# Substitutions in a nanobody designed against an Aminivibrio MoaD/ThiS family protein

The target was a MoaD/ThiS family protein from Aminivibrio, possibly a single domain of it. The site comprised strand residues, loops and the C-terminal tail.

Target sequence: MQYTVRFFGVLAMNLGVTSGEAVVLELPENPVYGDVLDGIRERFAGHIPPSMWDEEAGCLHRGILAFGADGKFLARNRDLPLPGGGEVRFHLPLSGG

Starting nanobody (VHH) sequence: QVQLQESGGGLVQPGGSLRLSCAASGSISDFLFMGWYRQAPGKQRELVAAISSRDSTAYADSVKGRFTISRDNAKNTVYLQMNSLKPEDTAVYYCTALDEETHVFYWGQGTQVTVSS

The two are predicted to dock like this:
Amino acid sequence: MQYTVRFFGVLAMNLGVTSGEAVVLELPENPVYGDVLDGIRERFAGHIPPSMWDEEAGCLHRGILAFGADGKFLARNRDLPLPGGGEVRFHLPLSGG
Amino acid sequence: QVQLQESGGGLVQPGGSLRLSCAASGSISDFLFMGWYRQAPGKQRELVAAISSRDSTAYADSVKGRFTISRDNAKNTVYLQMNSLKPEDTAVYYCTALDEETHVFYWGQGTQVTVSS
Repeated sequence: MQYTVRFFGVLAMNLGVTSGEAVVLELPENPVYGDVLDGIRERFAGHIPPSMWDEEAGCLHRGILAFGADGKFLARNRDLPLPGGGEVRFHLPLSGG
Repeated sequence: QVQLQESGGGLVQPGGSLRLSCAASGSISDFLFMGWYRQAPGKQRELVAAISSRDSTAYADSVKGRFTISRDNAKNTVYLQMNSLKPEDTAVYYCTALDEETHVFYWGQGTQVTVSS
């Protein structure tokens, strides 16, 4: 199935997309958060800086916040159901603005 | 521009408590979320806790059950209640807020928390 994610700020720049741009992933049926994370890794293979990824957890780095359009945070747990609002948004707070 | 002002840091013994405050110059309702990050010497800045405009919260695993984030009714001040403090909680704690329209982060200047006997 198709699913939308968005990356903002430096995350978008690192992945070669525009900040806030809809990125459409091809996921298996009845996806969970881990499928989204795997879809990101496949879509951007070769462009993900090592600092963005946590190989042990199979998730994005712990400084990156995942946030549903329904206003809910997603913890770094691959088994989570997807949030309401039909997409996940990713932010990395940086110092200095 | 939004300005964030932290307060409440200090020196405390292990097992002690501190309450951090962060006041925003604009309305908190204009932010998607506000939160606290910390940075210890030689380490990367890491999430401590965040609270969204819809009161969803996020916590680092290392602080769950000990720290609580909240905000006032006017939604322009966020608090971090830190209980059962440990030496590994020693860091500079930074308040941050994510602007709803621009998706730009604002940061405070940081407040030092030192947990030591």

Numbering runs sequentially along each chain rather than following an antibody scheme. All structures and binding effects were computed, and none was measured.

In the starting model, binder F33, A50, S52 and A58 gathered around target F73, with target L65 and F67 nearby. Binder L98, F105 and W107 covered the target stretch from H91 to S95. Each variant was compared with the parent sequence, meaning the best design up to that point.

## S56→G and F105→I

This variant ranked far lower than the parent sequence. In CDR2, S56 had rested against target K72 and hydrogen-bonded to the F73 backbone, while F105 in CDR3 had covered target H91, L92 and P93. Glycine removes a side chain and isoleucine an aromatic face, but no reliable pose emerged to show which mattered.

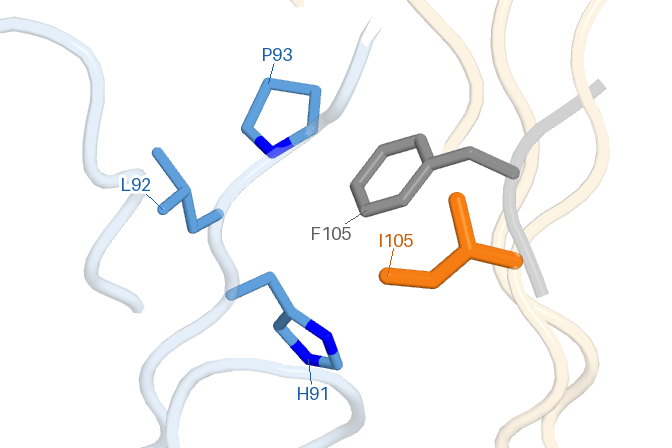
F105→I beside target H91, L92 and P93, with the old side chain gray, the new one orange and target residues blue. Each close-up shows one of several predicted models, with close polar atoms joined by dashes; the description keeps to bonds found in a majority of the models.

## S56→H and T57→V

The pair was predicted to destabilize the complex. Histidine put a ring where serine had met target K72 and F73, and valine removed the hydroxyl from a residue that only grazed F73. The variant's placement was uncertain, so its contacts could not be read.

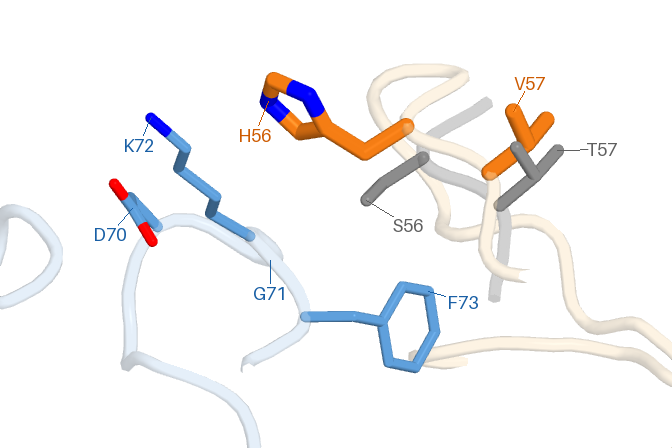
S56→H and T57→V near target D70, G71, K72 and F73.

## L98→I

L98→I ranked level with the parent sequence and was not retained. Both isomers lay against target H91, suggesting that this CDR3 contact tolerated a shift in branching.

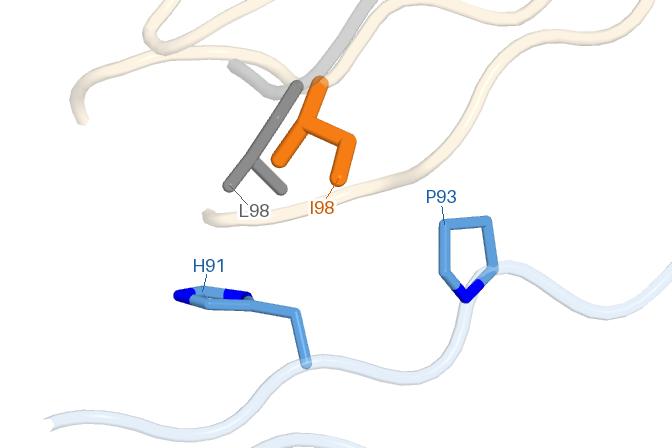
L98→I with target H91 and P93.

## S56→T

On its own, S56→T was predicted to bind worse, and the model gave no dependable pose. Threonine keeps the hydroxyl, so its added methyl group may have crowded target K72 or disturbed the hydrogen bond to the F73 backbone.

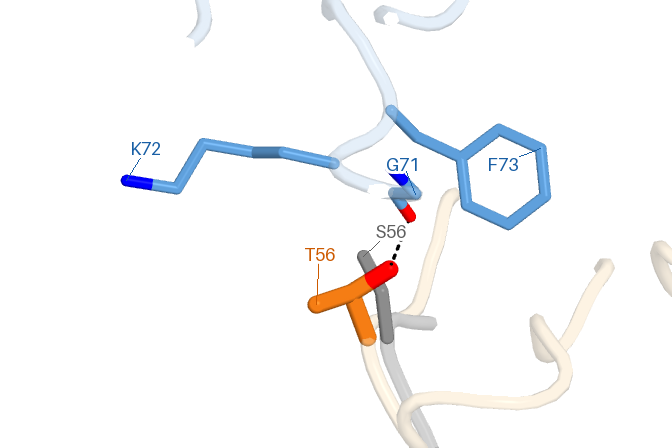
S56→T beside target G71, K72 and F73.

## F105→L

The leucine variant scored below the parent sequence and could not be placed with confidence. Leucine is hydrophobic but lacks a flat ring, which plausibly suited target H91 and P93 better.

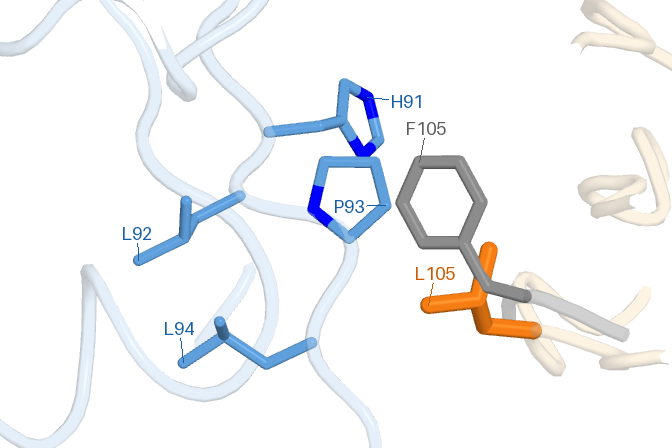
F105→L near target H91, L92, P93 and L94.

## R54→H

R54→H left the ranking essentially unchanged and was not kept. In CDR2, arginine's hydrogen bond to the target D70 backbone gave way to histidine contact with G71, so that bond appeared dispensable.

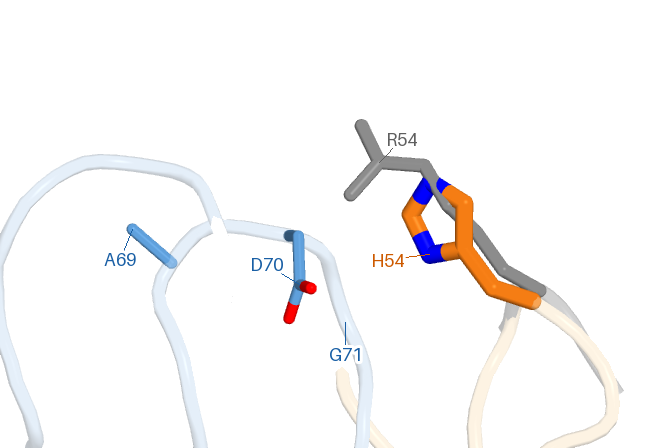
R54→H beside target A69, D70 and G71.

## I51→T, R54→L, L98→I and F105→Y

Together, these substitutions came out behind in the prediction. I51 had only brushed target F73, R54 had bonded to the D70 backbone, and L98 and F105 had shared H91. L98→I had been neutral alone, but without a trustworthy pose the loss could not be assigned.

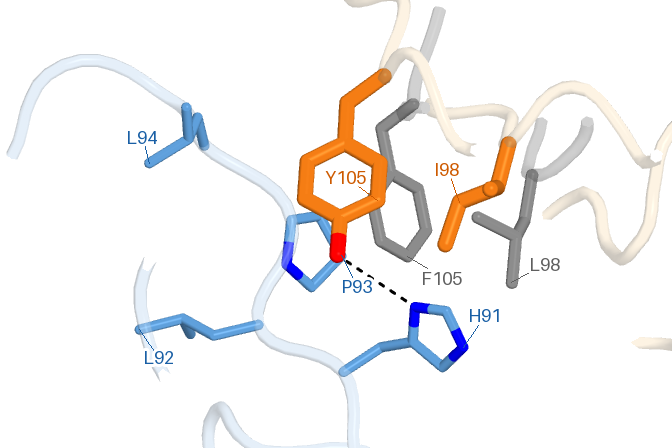
F105→Y and L98→I with target H91, L92, P93 and L94.

## F33→W, A50→F, S52→H and S56→D

This variant ranked lower, with no well-defined binding mode. All four original residues had contacted target F73, and S52 had also bonded to the G71 backbone. Larger rings and a new negative charge may have been more than this compact patch could accommodate.

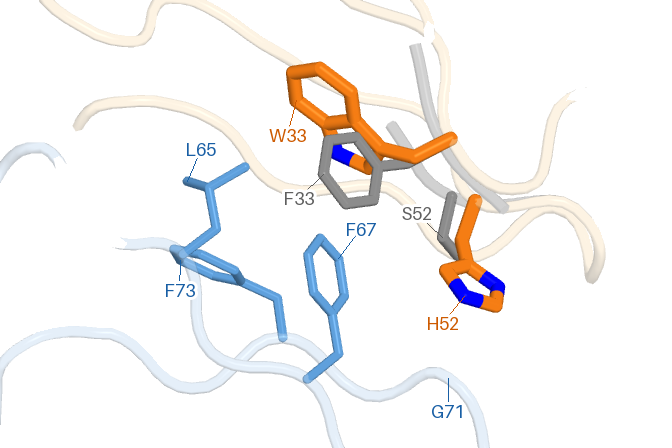
F33→W and S52→H around target L65, F67, G71 and F73.

## L98→T and V104→N

The prediction showed no clear change, and the parent sequence was kept. The shorter T98 scarcely reached target H91, and CDR3 position 104 had no persistent target contact with either side chain. Binder S52 lost contact with target F67, as did binder F105 with H91, at no evident net cost.

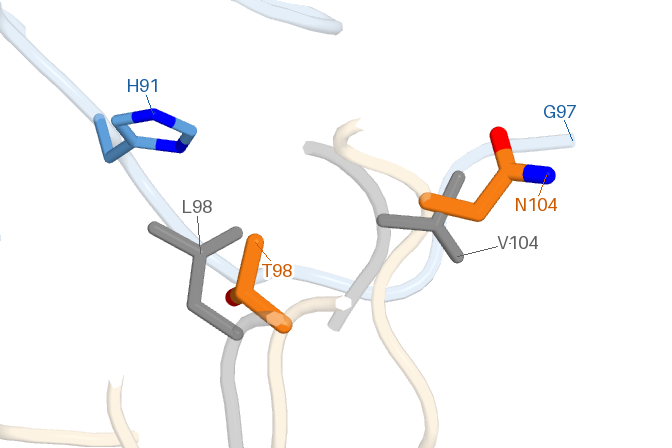
L98→T and V104→N with target H91 and G97.

## F33→L and T96→A

The double substitution was predicted to bind worse. In CDR1, F33 had spanned target L65 and F73, whereas T96 in CDR3 had only skimmed P93. Smaller side chains may have left this hydrophobic surface underfilled, although no pose was firm enough to check.

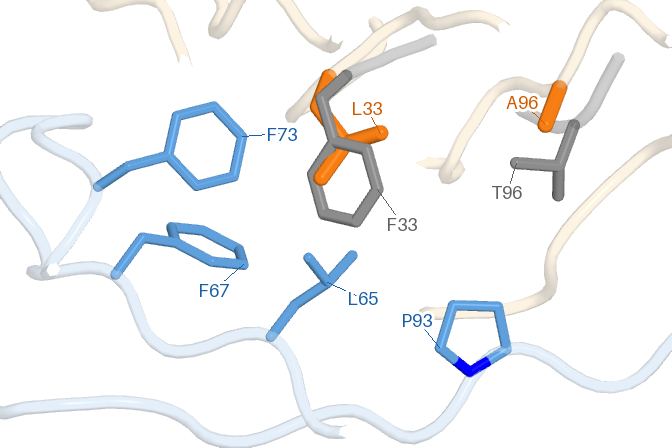
F33→L and T96→A near target L65, F67, F73 and P93.

## S52→V, S56→I, L98→K and H103→N

This combination scored far below the parent sequence, and its pose was unresolved. It replaced both serines along target G71–F73 with branched hydrophobic residues, put a charge beside H91, and removed the ring that had met F8. The drop agreed with the other position 56 variants but could not be traced to one substitution.

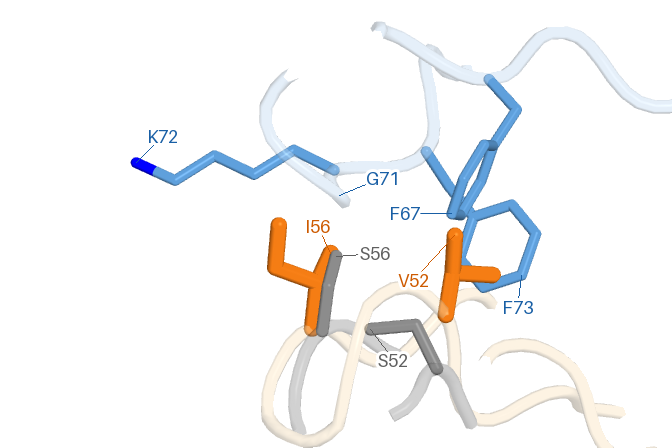
S52→V and S56→I, laid onto the earlier design's pose, with target F67, G71, K72 and F73.

## V104→Y

V104→Y made no appreciable difference to the ranking and was left out. Like valine and asparagine, tyrosine formed no lasting target contact here.

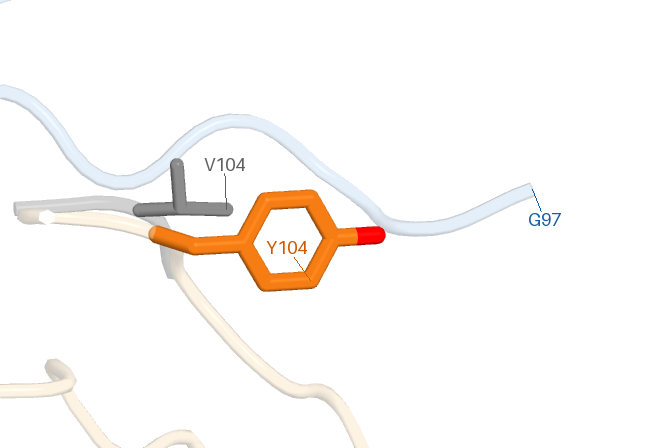
V104→Y with target G97.

## A58→I

A58→I was predicted to stabilize the complex and was carried into the parent sequence. Both residues met target F73 from CDR2, but isoleucine probably covered more of the ring than alanine's methyl group could. Binder R54 lost its hydrogen bond to the target D70 backbone, again suggesting that it was expendable.

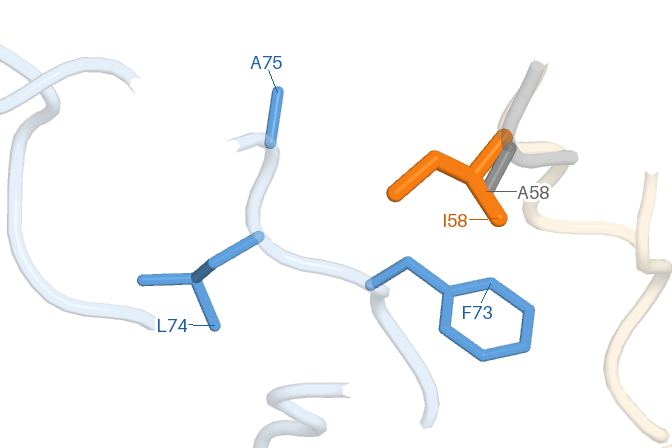
A58→I beside target F73, L74 and A75.

## L32→S, R54→V, L98→H and F105→Y

This variant ranked higher than the I58 parent sequence and replaced it. Y105 kept contact with target H91 and P93, gave up L92, and added a hydrogen bond to H91, combining an aromatic face with a polar group. S32 in CDR1, V54 and H98 kept their predecessors' target partners: F67, G71 and H91, respectively.

Binder F33 gained contact with target H91 and P93, and binder A50 with L65. Binder S52 lost target F67, and binder H103 lost H91. No substitution could be credited alone, and F105→Y had also appeared in a lower-ranking combination.

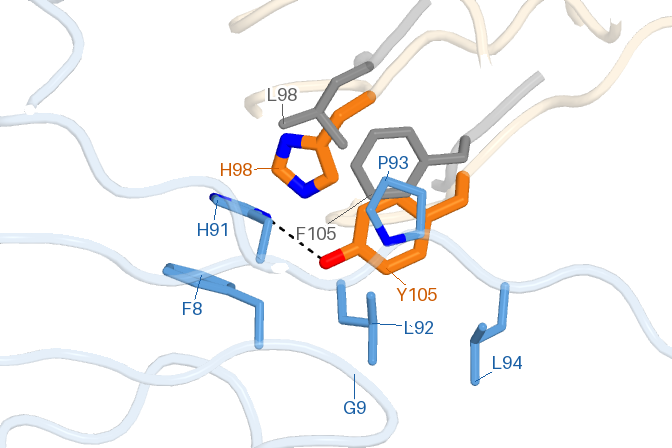
F105→Y and L98→H near target F8, H91, L92 and P93.

## T96→W

With T96→W, the design came out behind in the prediction. Tryptophan kept the contact with target P93 that threonine now made and also reached L65. However, binder F33 lost P93 and binder A50 lost L65, suggesting that the bulky indole displaced its neighbours.

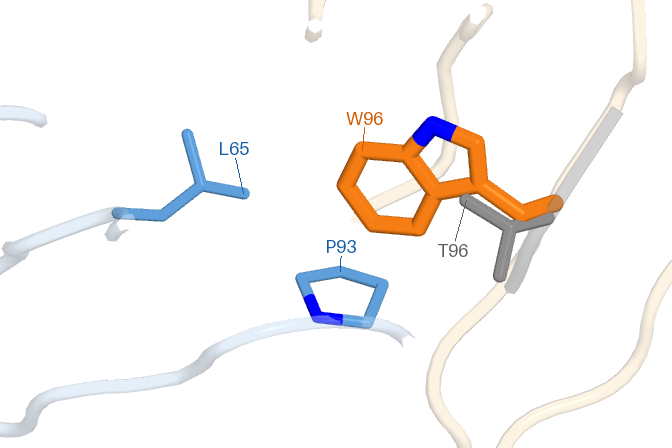
T96→W with target L65 and P93.

## S52→T and H103→D

The pair was predicted to bind better, and both substitutions entered the parent sequence. T52 preserved the hydrogen bond to the target G71 backbone and the F73 contact, while also lying against F67 and G71, plausibly helped by its extra methyl group. In CDR3, D103 exchanged histidine's contact with target F8 for a hydrogen bond to S19. Their contributions were not separated.

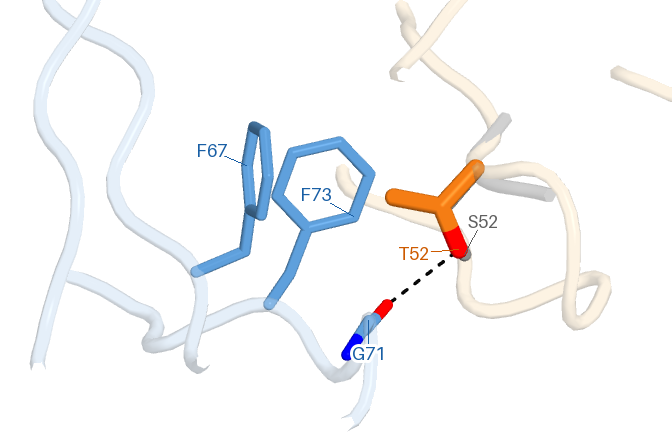
S52→T beside target F67, G71 and F73.

## S32→Q and I58→L

This variant scored below the parent sequence, which was retained. Q32 still met target F67 and L58 still met F73, but binder T52 lost F67. A new salt bridge between binder D61 and target R62 did not make up the difference. Either the longer glutamine or leucine's different branching may have unsettled the fit.

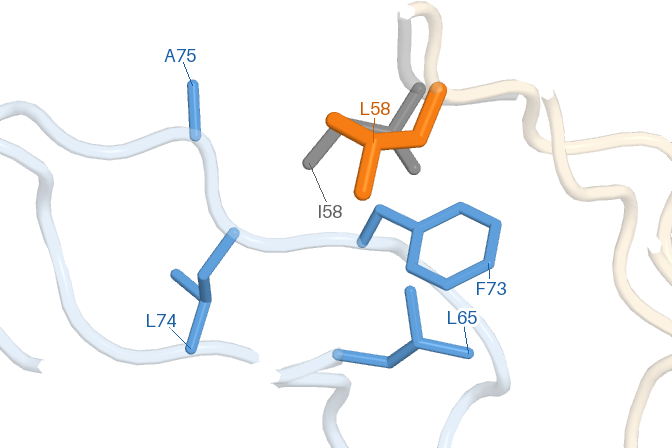
I58→L near target L65, F73, L74 and A75.

## Final design and target preferences

The best design carried L32→S, S52→T, R54→V, A58→I, L98→H, H103→D and F105→Y. It ranked far higher than the starting sequence, and its interface was predicted with confidence.

Final nanobody sequence: QVQLQESGGGLVQPGGSLRLSCAASGSISDFSFMGWYRQAPGKQRELVAAITSVDSTIYADSVKGRFTISRDNAKNTVYLQMNSLKPEDTAVYYCTAHDEETDVYYWGQGTQVTVSS

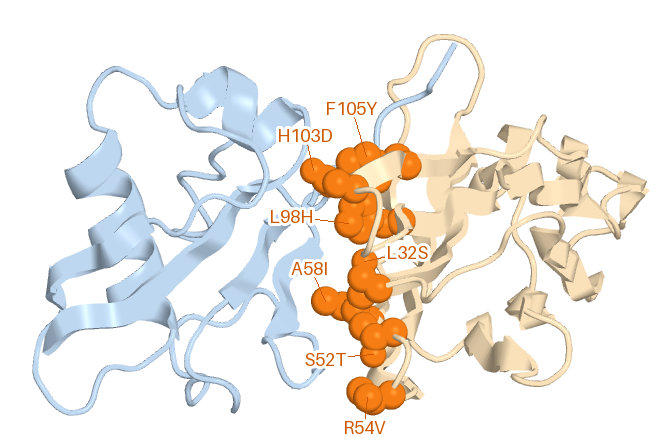
The final complex, with the target pale blue, the binder pale orange and side chains that differ from the start as orange spheres.

The predictions favored closely fitted hydrophobic cover for target L65, F67 and F73, supplied by binder F33, A50, T52 and I58. Isoleucine at 58 was the only gain isolated to one substitution. Along the adjoining target loop, they favored small hydroxyl-bearing residues, T52 and S56, with hydrogen bonds to the G71 and F73 backbone.

At target H91–S95, the predictions favored aromatic side chains: phenylalanine or tyrosine at binder 105, supported by the unvaried framework residues Y37 and W107. Binder D103 and E100 added polar links to target S19 and R89, although neither link was tested alone. Binder positions 54, 98 and 104 were more permissive.

The predictions argued against replacing binder S56, since every variant that did so ranked lower, and against an aliphatic residue at 105 or tryptophan at 96. Added bulk appeared useful where it extended an existing contact, and costly where it displaced neighbouring side chains.